# Reading a minibinder interface on a metal-dependent hydrolase

The target is a metal-dependent hydrolase from the Terrabacteria group, or possibly one domain of it: MQNIIEQLHYWLLKVPEMFHVMTETEMTERTASNKWSKKEYLGHLCDSALINLERFIKIQYDVSPYVVSTYDQVQWVELQGYQKIPIEEILLLWTSLNKKIVVVLENLSEQTVSRPCEMGQQKVTLKWLIQDYLDHLEHHVKKHL

The starting minibinder has 63 residues: QQNLSAGMTEDQLRAYARYLLRRKFVQIDEEALQALIQEFVDGDFDATANALGFTEDSDFPDN

This is the structural model for those sequences.
Amino acid sequence: MQNIIEQLHYWLLKVPEMFHVMTETEMTERTASNKWSKKEYLGHLCDSALINLERFIKIQYDVSPYVVSTYDQVQWVELQGYQKIPIEEILLLWTSLNKKIVVVLENLSEQTVSRPCEMGQQKVTLKWLIQDYLDHLEHHVKKHL
Amino acid sequence: QQNLSAGMTEDQLRAYARYLLRRKFVQIDEEALQALIQEFVDGDFDATANALGFTEDSDFPDN
Repeated sequence: MQNIIEQLHYWLLKVPEMFHVMTETEMTERTASNKWSKKEYLGHLCDSALINLERFIKIQYDVSPYVVSTYDQVQWVELQGYQKIPIEEILLLWTSLNKKIVVVLENLSEQTVSRPCEMGQQKVTLKWLIQDYLDHLEHHVKKHL
Repeated sequence: QQNLSAGMTEDQLRAYARYLLRRKFVQIDEEALQALIQEFVDGDFDATANALGFTEDSDFPDN
């Protein structure tokens, strides 16, 4: 768990630095009509942070095993209009949500991270979902930003 | 044919492989995961990904 928290702190510093060296054109351009811009990818990471913050809290107290629900990632990005939002507002949102995630993770016990979850047909744990959150974040930052 | 790896550095490819593999093989242990990641990086990434059934849609799974 501490390794995940350390990596989240690293990205909390690094991601704003990556965006602060980009032009508005670099942040808003799409390489194809069906691809997101860098702003939209950051917006997607905000959506992921929001959904997972709720999951990490609810798993601690809701009925066990917790049933993980899905969301429509494309509709969420489209309906939030990240392309038209100033980058500093998106960065503030992303940063604030991830700081809250770090607080929630810091308060977890070894027993709590082992709580069972169902994801479709798969049986996982809260620990697995937390690692998946970081893996997803790192994938998008490294591939798309 | 998919161009999943186009323009990516080795570090980017490792993170991508890790993300894809952990979602496909939910119970994979870390040692097996690292070995498979190395196979992705040492070989033809796109060919390996295609053989395991990964597509561009794998970047946007319902979560």

The binder's first helix lies along a target helix carrying Asp132, Asp135, His136, His139, Lys142 and Lys143. The following binder loop meets target Gln122, Lys123, Val124 and Trp128, while the binder's C-terminal loop reaches target Lys35, Trp36, Tyr41 and the stretch from Thr70 to Gln73.

All structures and outcomes here are computed, so real binding may differ. Each round alters the best design so far, called the template.

## The C-terminal loop

Round 1 changes glutamate 56 to alanine and asparagine 63 to isoleucine. Glu56 forms a salt bridge with target Lys35, while Asn63 rests against target Tyr71 and hydrogen-bonds through its backbone to target Arg55. The variant scores about level with the template, which stays. Ala56 has no lasting contact, and Ile63 lies against target Met119 and Trp128. A hydrophobic gain may offset the lost polar contacts, or neither substitution may matter much.

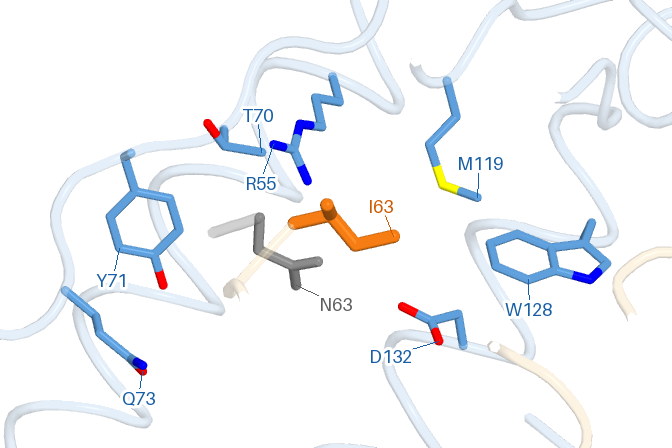
Asparagine 63 to isoleucine, with the old side chain gray, the new one orange, and target residues including Arg55, Tyr71, Met119 and Trp128 blue. The close-ups each come from a single predicted structure, whose polar contacts are dashed; the text goes by what most predictions agree on, which may be fewer bonds.

Round 2 takes phenylalanine 60, which sits against target Trp36 and Tyr41, to tyrosine. Predicted binding is essentially unchanged, and the template keeps Phe60. Tyr60 retains both neighbors, adding a hydrogen bond to target Tyr41 and a backbone one to target Gln73. These bonds may only repay the cost of removing water from the polar groups.

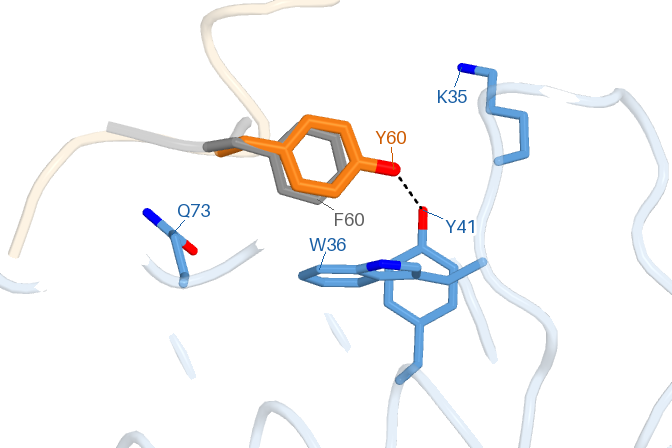
Phenylalanine 60 to tyrosine beside target Trp36, Tyr41 and Gln73.

Round 3 combines aspartate 59 to glutamate with asparagine 63 to valine. Asp59 hydrogen-bonds to target His139 and pairs with target Lys143, while Asn63 contacts target Arg55 and Tyr71. The calculation strongly favors the pair, and both enter the template. Glu59 keeps the aspartate's interactions, lies against His139 and also hydrogen-bonds to target His144. Val63 trades the old partners for target Met119. The longer acid probably reaches the histidines more comfortably, and valine suits a methionine surface, but the credit cannot be divided.

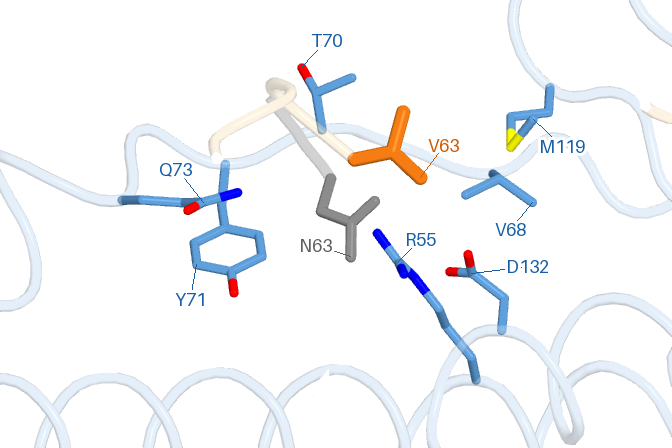
Asparagine 63 to valine among target Arg55, Tyr71 and Met119.

## Around target His139, Lys142 and Lys143

Round 4 changes glutamine 12 to lysine. From the first helix, Gln12 lies against target Lys142 and hydrogen-bonds to its backbone. The variant scores far below the template. The model cannot place this binder reliably, so its contacts are unknown. Plausibly, lysine replaces the amide's hydrogen bond poorly and is repelled by target Lys142 and Lys143.

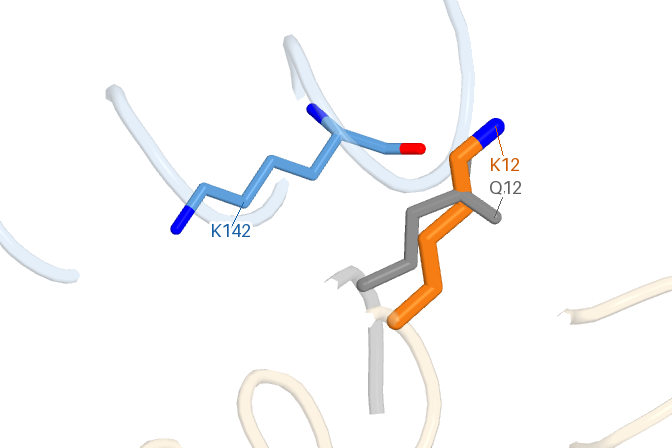
Glutamine 12 to lysine next to target Lys142.

Round 5 pairs tyrosine 16 to phenylalanine with glutamate 59 to aspartate. Tyr16 contacts target His139 and Lys143, hydrogen-bonding to the latter, and Glu59 engages both along with target His144. This design is predicted to bind much more weakly. Phe16 keeps only His139, while Asp59 holds His139 and Lys143 but misses His144. Binder Val63 leaves target Met119, and binder Leu4 gains a backbone hydrogen bond to Lys143. The missing hydroxyl, the shorter acid or both could be responsible.

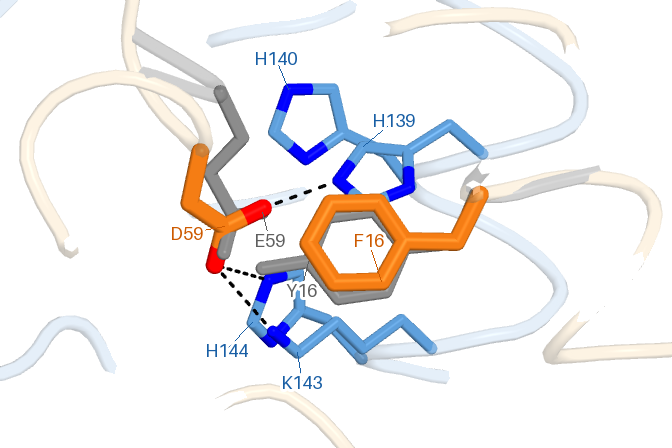
Tyrosine 16 to phenylalanine and glutamate 59 to aspartate, with target His139, Lys143 and His144.

## The loop across target Trp36, Tyr41 and Tyr71

Round 6 changes glutamate 59 to leucine and phenylalanine 60 to isoleucine. Glu59 bonds to target His139, Lys143 and His144, and Phe60 nestles among target Trp36, Tyr41 and His140. The combination is heavily disfavored by the calculation. Leu59 finds no stable partner, and Ile60 only grazes target Gln73. Binder Glu56 and Pro61 also lose their bonds to target Lys35 and Gln73, respectively. Removing the carboxylate and the flat ring together seems to loosen much of the loop.

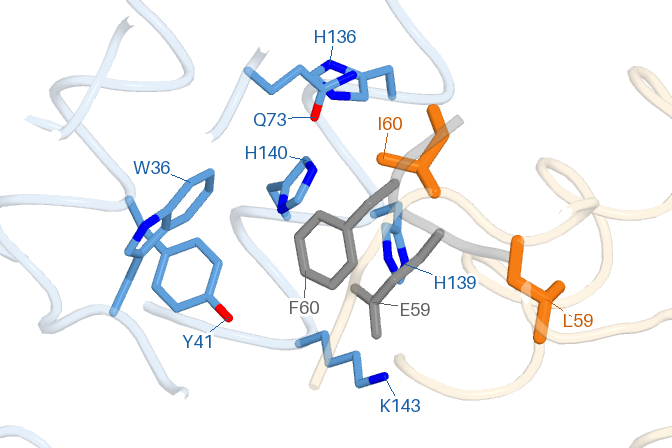
Glutamate 59 to leucine and phenylalanine 60 to isoleucine, with target Trp36, Tyr41, His139 and Lys143.

Round 7 changes aspartate 62 to proline. Asp62 touches target Thr70 and shares a main-chain hydrogen bond with target Tyr71. The substitution is predicted to impair binding greatly. Pro62 still touches Thr70, but the Tyr71 bond disappears, probably because proline has no backbone NH to donate. Binder Arg18 also loses its packing against target Asp135, and new contacts from binder Leu4, Glu59 and Phe60 do not compensate.

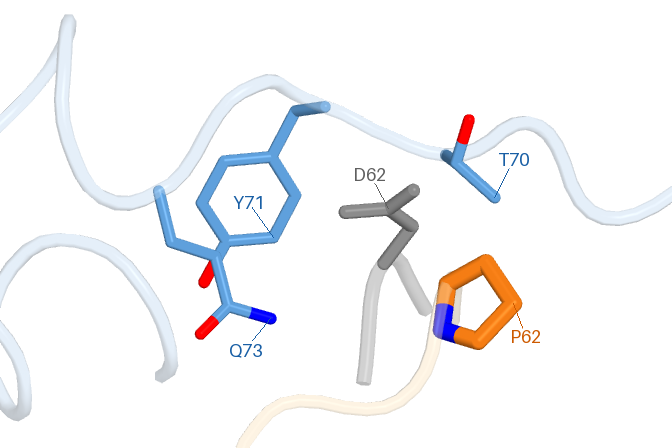
Aspartate 62 to proline beside target Thr70, Tyr71 and Gln73.

## The first helix and its neighbors

Round 8 changes glutamate 10 to aspartate, at a helix position with no persistent target contact. The variant scores above the template and replaces it. Asp10 has no such contact either, although binder Arg23 now leans on target Trp128. The helix may settle differently, but the contacts offer no direct explanation.

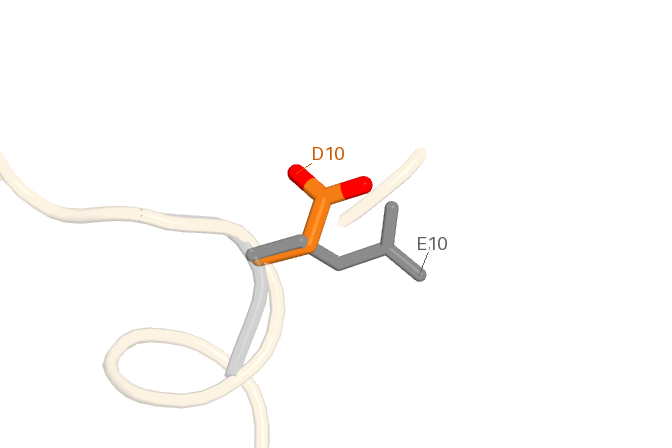
Glutamate 10 to aspartate, with no target residue near enough to show.

Round 9 combines arginine 18 to glycine with proline 61 to asparagine. Arg18 lies against target Asp135 in a salt bridge, and the Pro61 backbone hydrogen-bonds to target Gln73. The result is inferior by the score. Each new residue merely brushes the former partner, and binder Asp62 loses target Thr70 and Tyr71, though binder Phe60 picks up Gln73 and binder Arg23 adds packing against target Asp132. Besides removing a charge pair, the substitutions probably make both helix and loop more flexible.

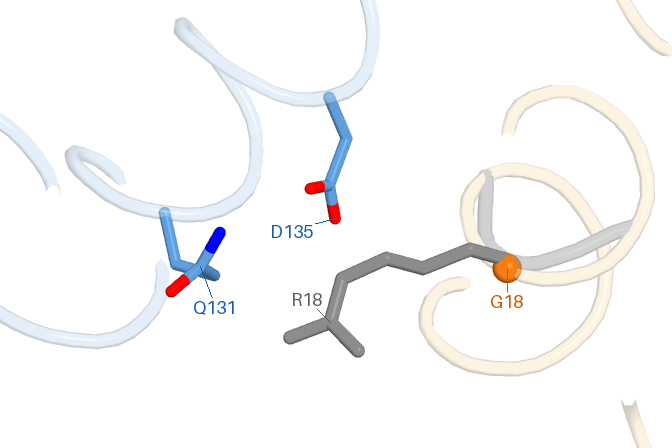
Arginine 18 to glycine near target Gln131 and Asp135.

Round 10 changes arginine 22 to serine and glutamate 59 to asparagine. Arg22 runs along target Trp128 and Gln131 and pairs with target Asp135, while Glu59 holds target His139, Lys143 and His144. The design scores far below the template. Both replacements make only glancing contact. Binder Tyr16 loses its hydrogen bond to Lys143, and binder Glu56 its salt bridge to target Lys35. Short neutral side chains likely lack the reach and charge needed, though either substitution could dominate.

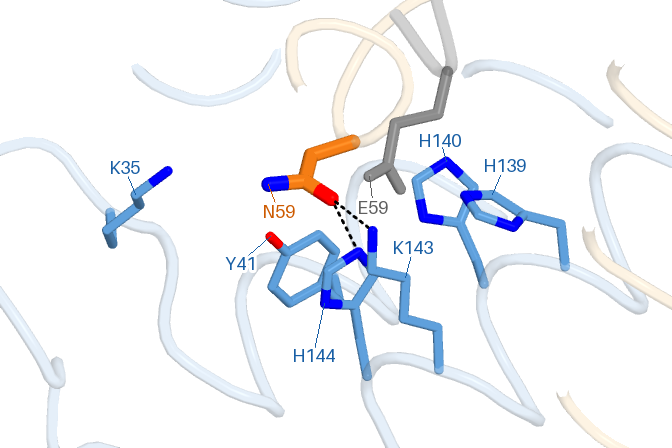
Glutamate 59 to asparagine near target His139, Lys143 and His144, with the old binder laid onto the new pose.

Round 11 tests methionine 8 to tyrosine with arginine 23 to tyrosine. Met8, just before the helix, touches target Lys143, while Arg23 contacts target Trp128 and forms a salt bridge with target Asp132. The calculation strongly disfavors this variant, and no dependable bound arrangement emerges. Lost charge pairing or crowding by the rigid rings are possible causes.

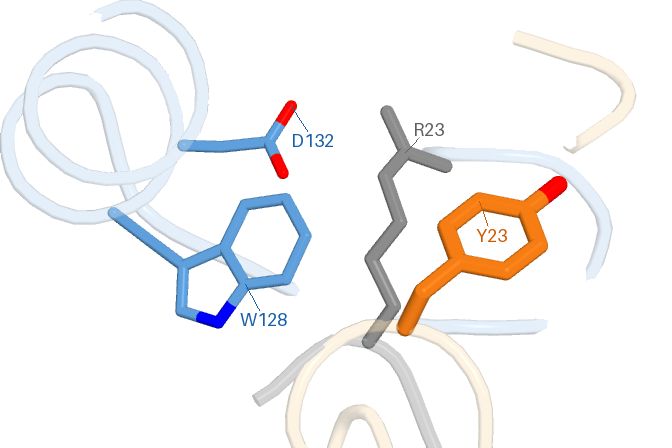
Arginine 23 to tyrosine beside target Trp128 and Asp132.

Round 12 changes glutamine 12 to tryptophan and tyrosine 16 to leucine. Gln12 engages target Lys142, and Tyr16 engages target His139 and Lys143. The pair is predicted to impair binding severely, and the binder's placement is again uncertain. Tryptophan may be too bulky, and leucine cannot supply tyrosine's side-chain hydrogen bond. Together with rounds 4 and 5, this suggests that the patch needs well-placed polar groups.

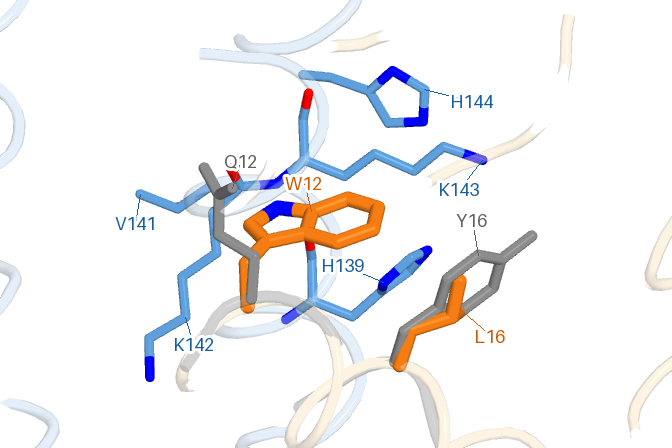
Glutamine 12 to tryptophan and tyrosine 16 to leucine, laid onto the earlier design's pose near target His139, Lys142 and Lys143.

## The Tyr71 edge of the target and the binder's third helix

Round 13 applies aspartate 62 to proline to the template that now carries Asp10. Asp62 still touches target Thr70 and bonds to the backbone of target Tyr71. The variant is predicted to bind more weakly. Pro62 keeps Thr70 without the Tyr71 bond, and binder Arg23 slips off target Trp128. The penalty is smaller than in round 7, but its recurrence supports a role for the backbone bond.

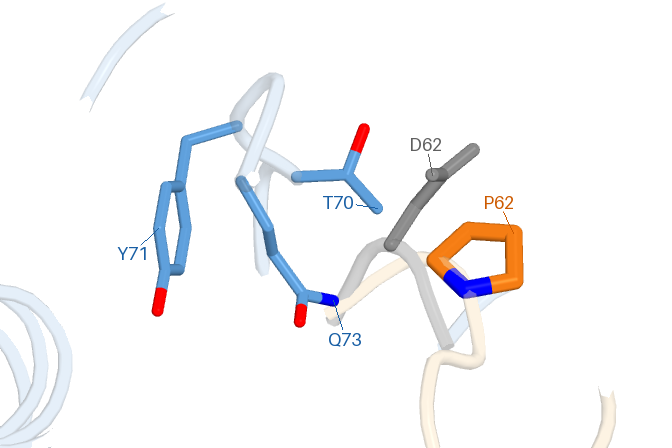
Aspartate 62 to proline, with target Thr70, Tyr71 and Gln73.

Round 14 changes aspartate 62 to leucine, starting from the same contacts with target Thr70 and Tyr71. It is far inferior by the score, and the model settles on no trustworthy complex. Leucine has a backbone NH, so that group alone is evidently insufficient. A small polar side chain may help the loop adopt the shape that presents it.

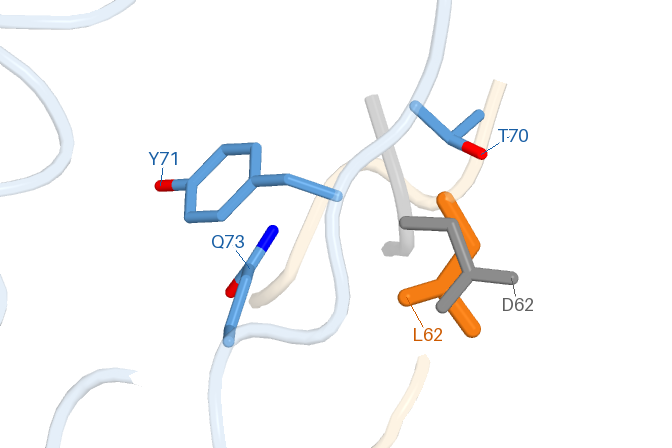
Aspartate 62 to leucine near target Thr70, Tyr71 and Gln73.

Round 15 changes threonine 48 to glutamine in the binder's third helix, where Thr48 has no regular contact with the target. The substitution is predicted to improve binding and joins the template. Gln48 has no regular contact either, so the interface does not explain the gain. An effect on the binder's own fold is conceivable, since glutamine generally suits helices better than beta-branched threonine.

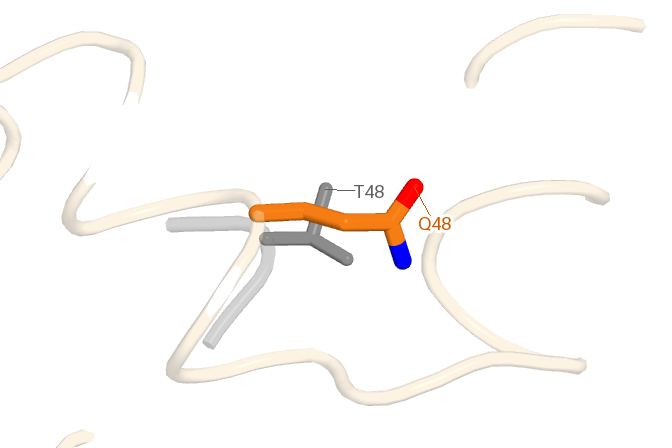
Threonine 48 to glutamine, with no target residue close enough to draw.

Round 16 takes aspartate 62, still against target Thr70 and bonded to target Tyr71, to asparagine. The calculation has no clear preference, so Asp62 stays. Asn62 preserves the main-chain bond, rests on Tyr71 instead of Thr70 and hydrogen-bonds to the backbone of target Gln73. Elsewhere, binder Tyr16 loses its packing against target Lys143, binder Arg22 its salt bridge to target Asp135, and binder Pro61 its bond to Gln73. Across the variants at position 62, size, polarity and a free NH appear to matter more than charge.

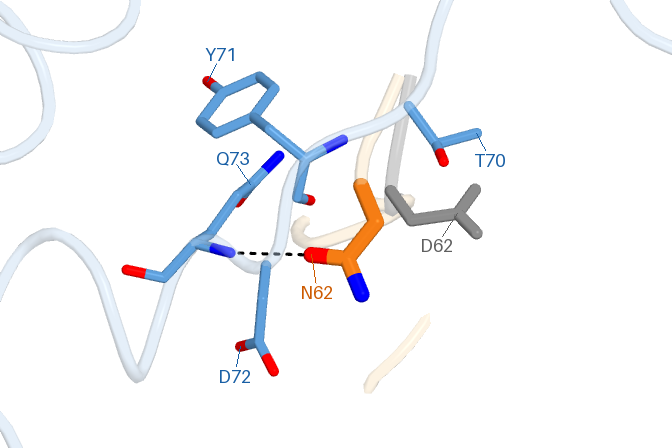
Aspartate 62 to asparagine beside target Thr70, Tyr71, Asp72 and Gln73.

## The whole interface

The best design comes from round 15 and scores far above the start. It carries glutamate 10 to aspartate, threonine 48 to glutamine, aspartate 59 to glutamate and asparagine 63 to valine.

Its sequence is: QQNLSAGMTDDQLRAYARYLLRRKFVQIDEEALQALIQEFVDGDFDAQANALGFTEDSEFPDV

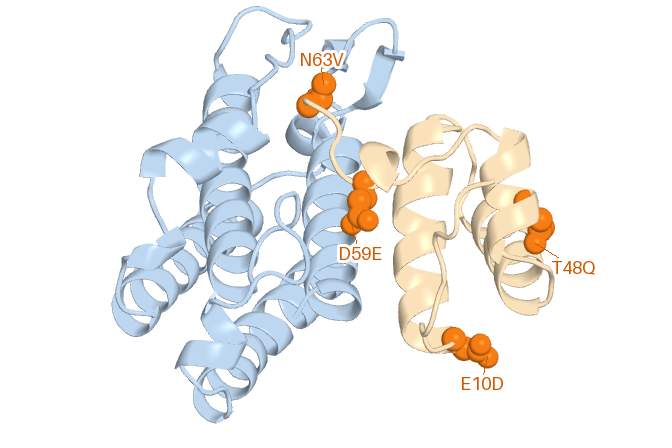
The final complex, with the target pale blue, the binder pale orange and the side chains that differ from the start as orange spheres.

The predictions favor a first helix that complements the target's charges. Binder Arg18, Arg22 and Arg23 face target Asp135 and Asp132, while neutral, hydrogen-bonding Gln12 and Tyr16 face target Lys142 and Lys143. Of these, only Gln12 is tested alone. Binder Met8, Asp11, Tyr19, Val26 and Gln27 also make contacts, but their individual importance is unknown.

In the binder's C-terminal loop, the predictions favor a long acid at 59 for target His139, Lys143 and His144, and an aromatic ring at 60 for target Trp36 and Tyr41. Position 62 does best with a small polar residue whose backbone can bond to target Tyr71, and a hydrophobic residue at 63 fits against target Met119. Positions outside the interface, such as binder 10 and 48, are also worth varying.

The calculation argues against lysine at binder position 12 and proline or leucine at 62. It also disfavors combinations that strip away the helix arginines, the Tyr16 hydroxyl, the Glu59 carboxylate or the Phe60 ring.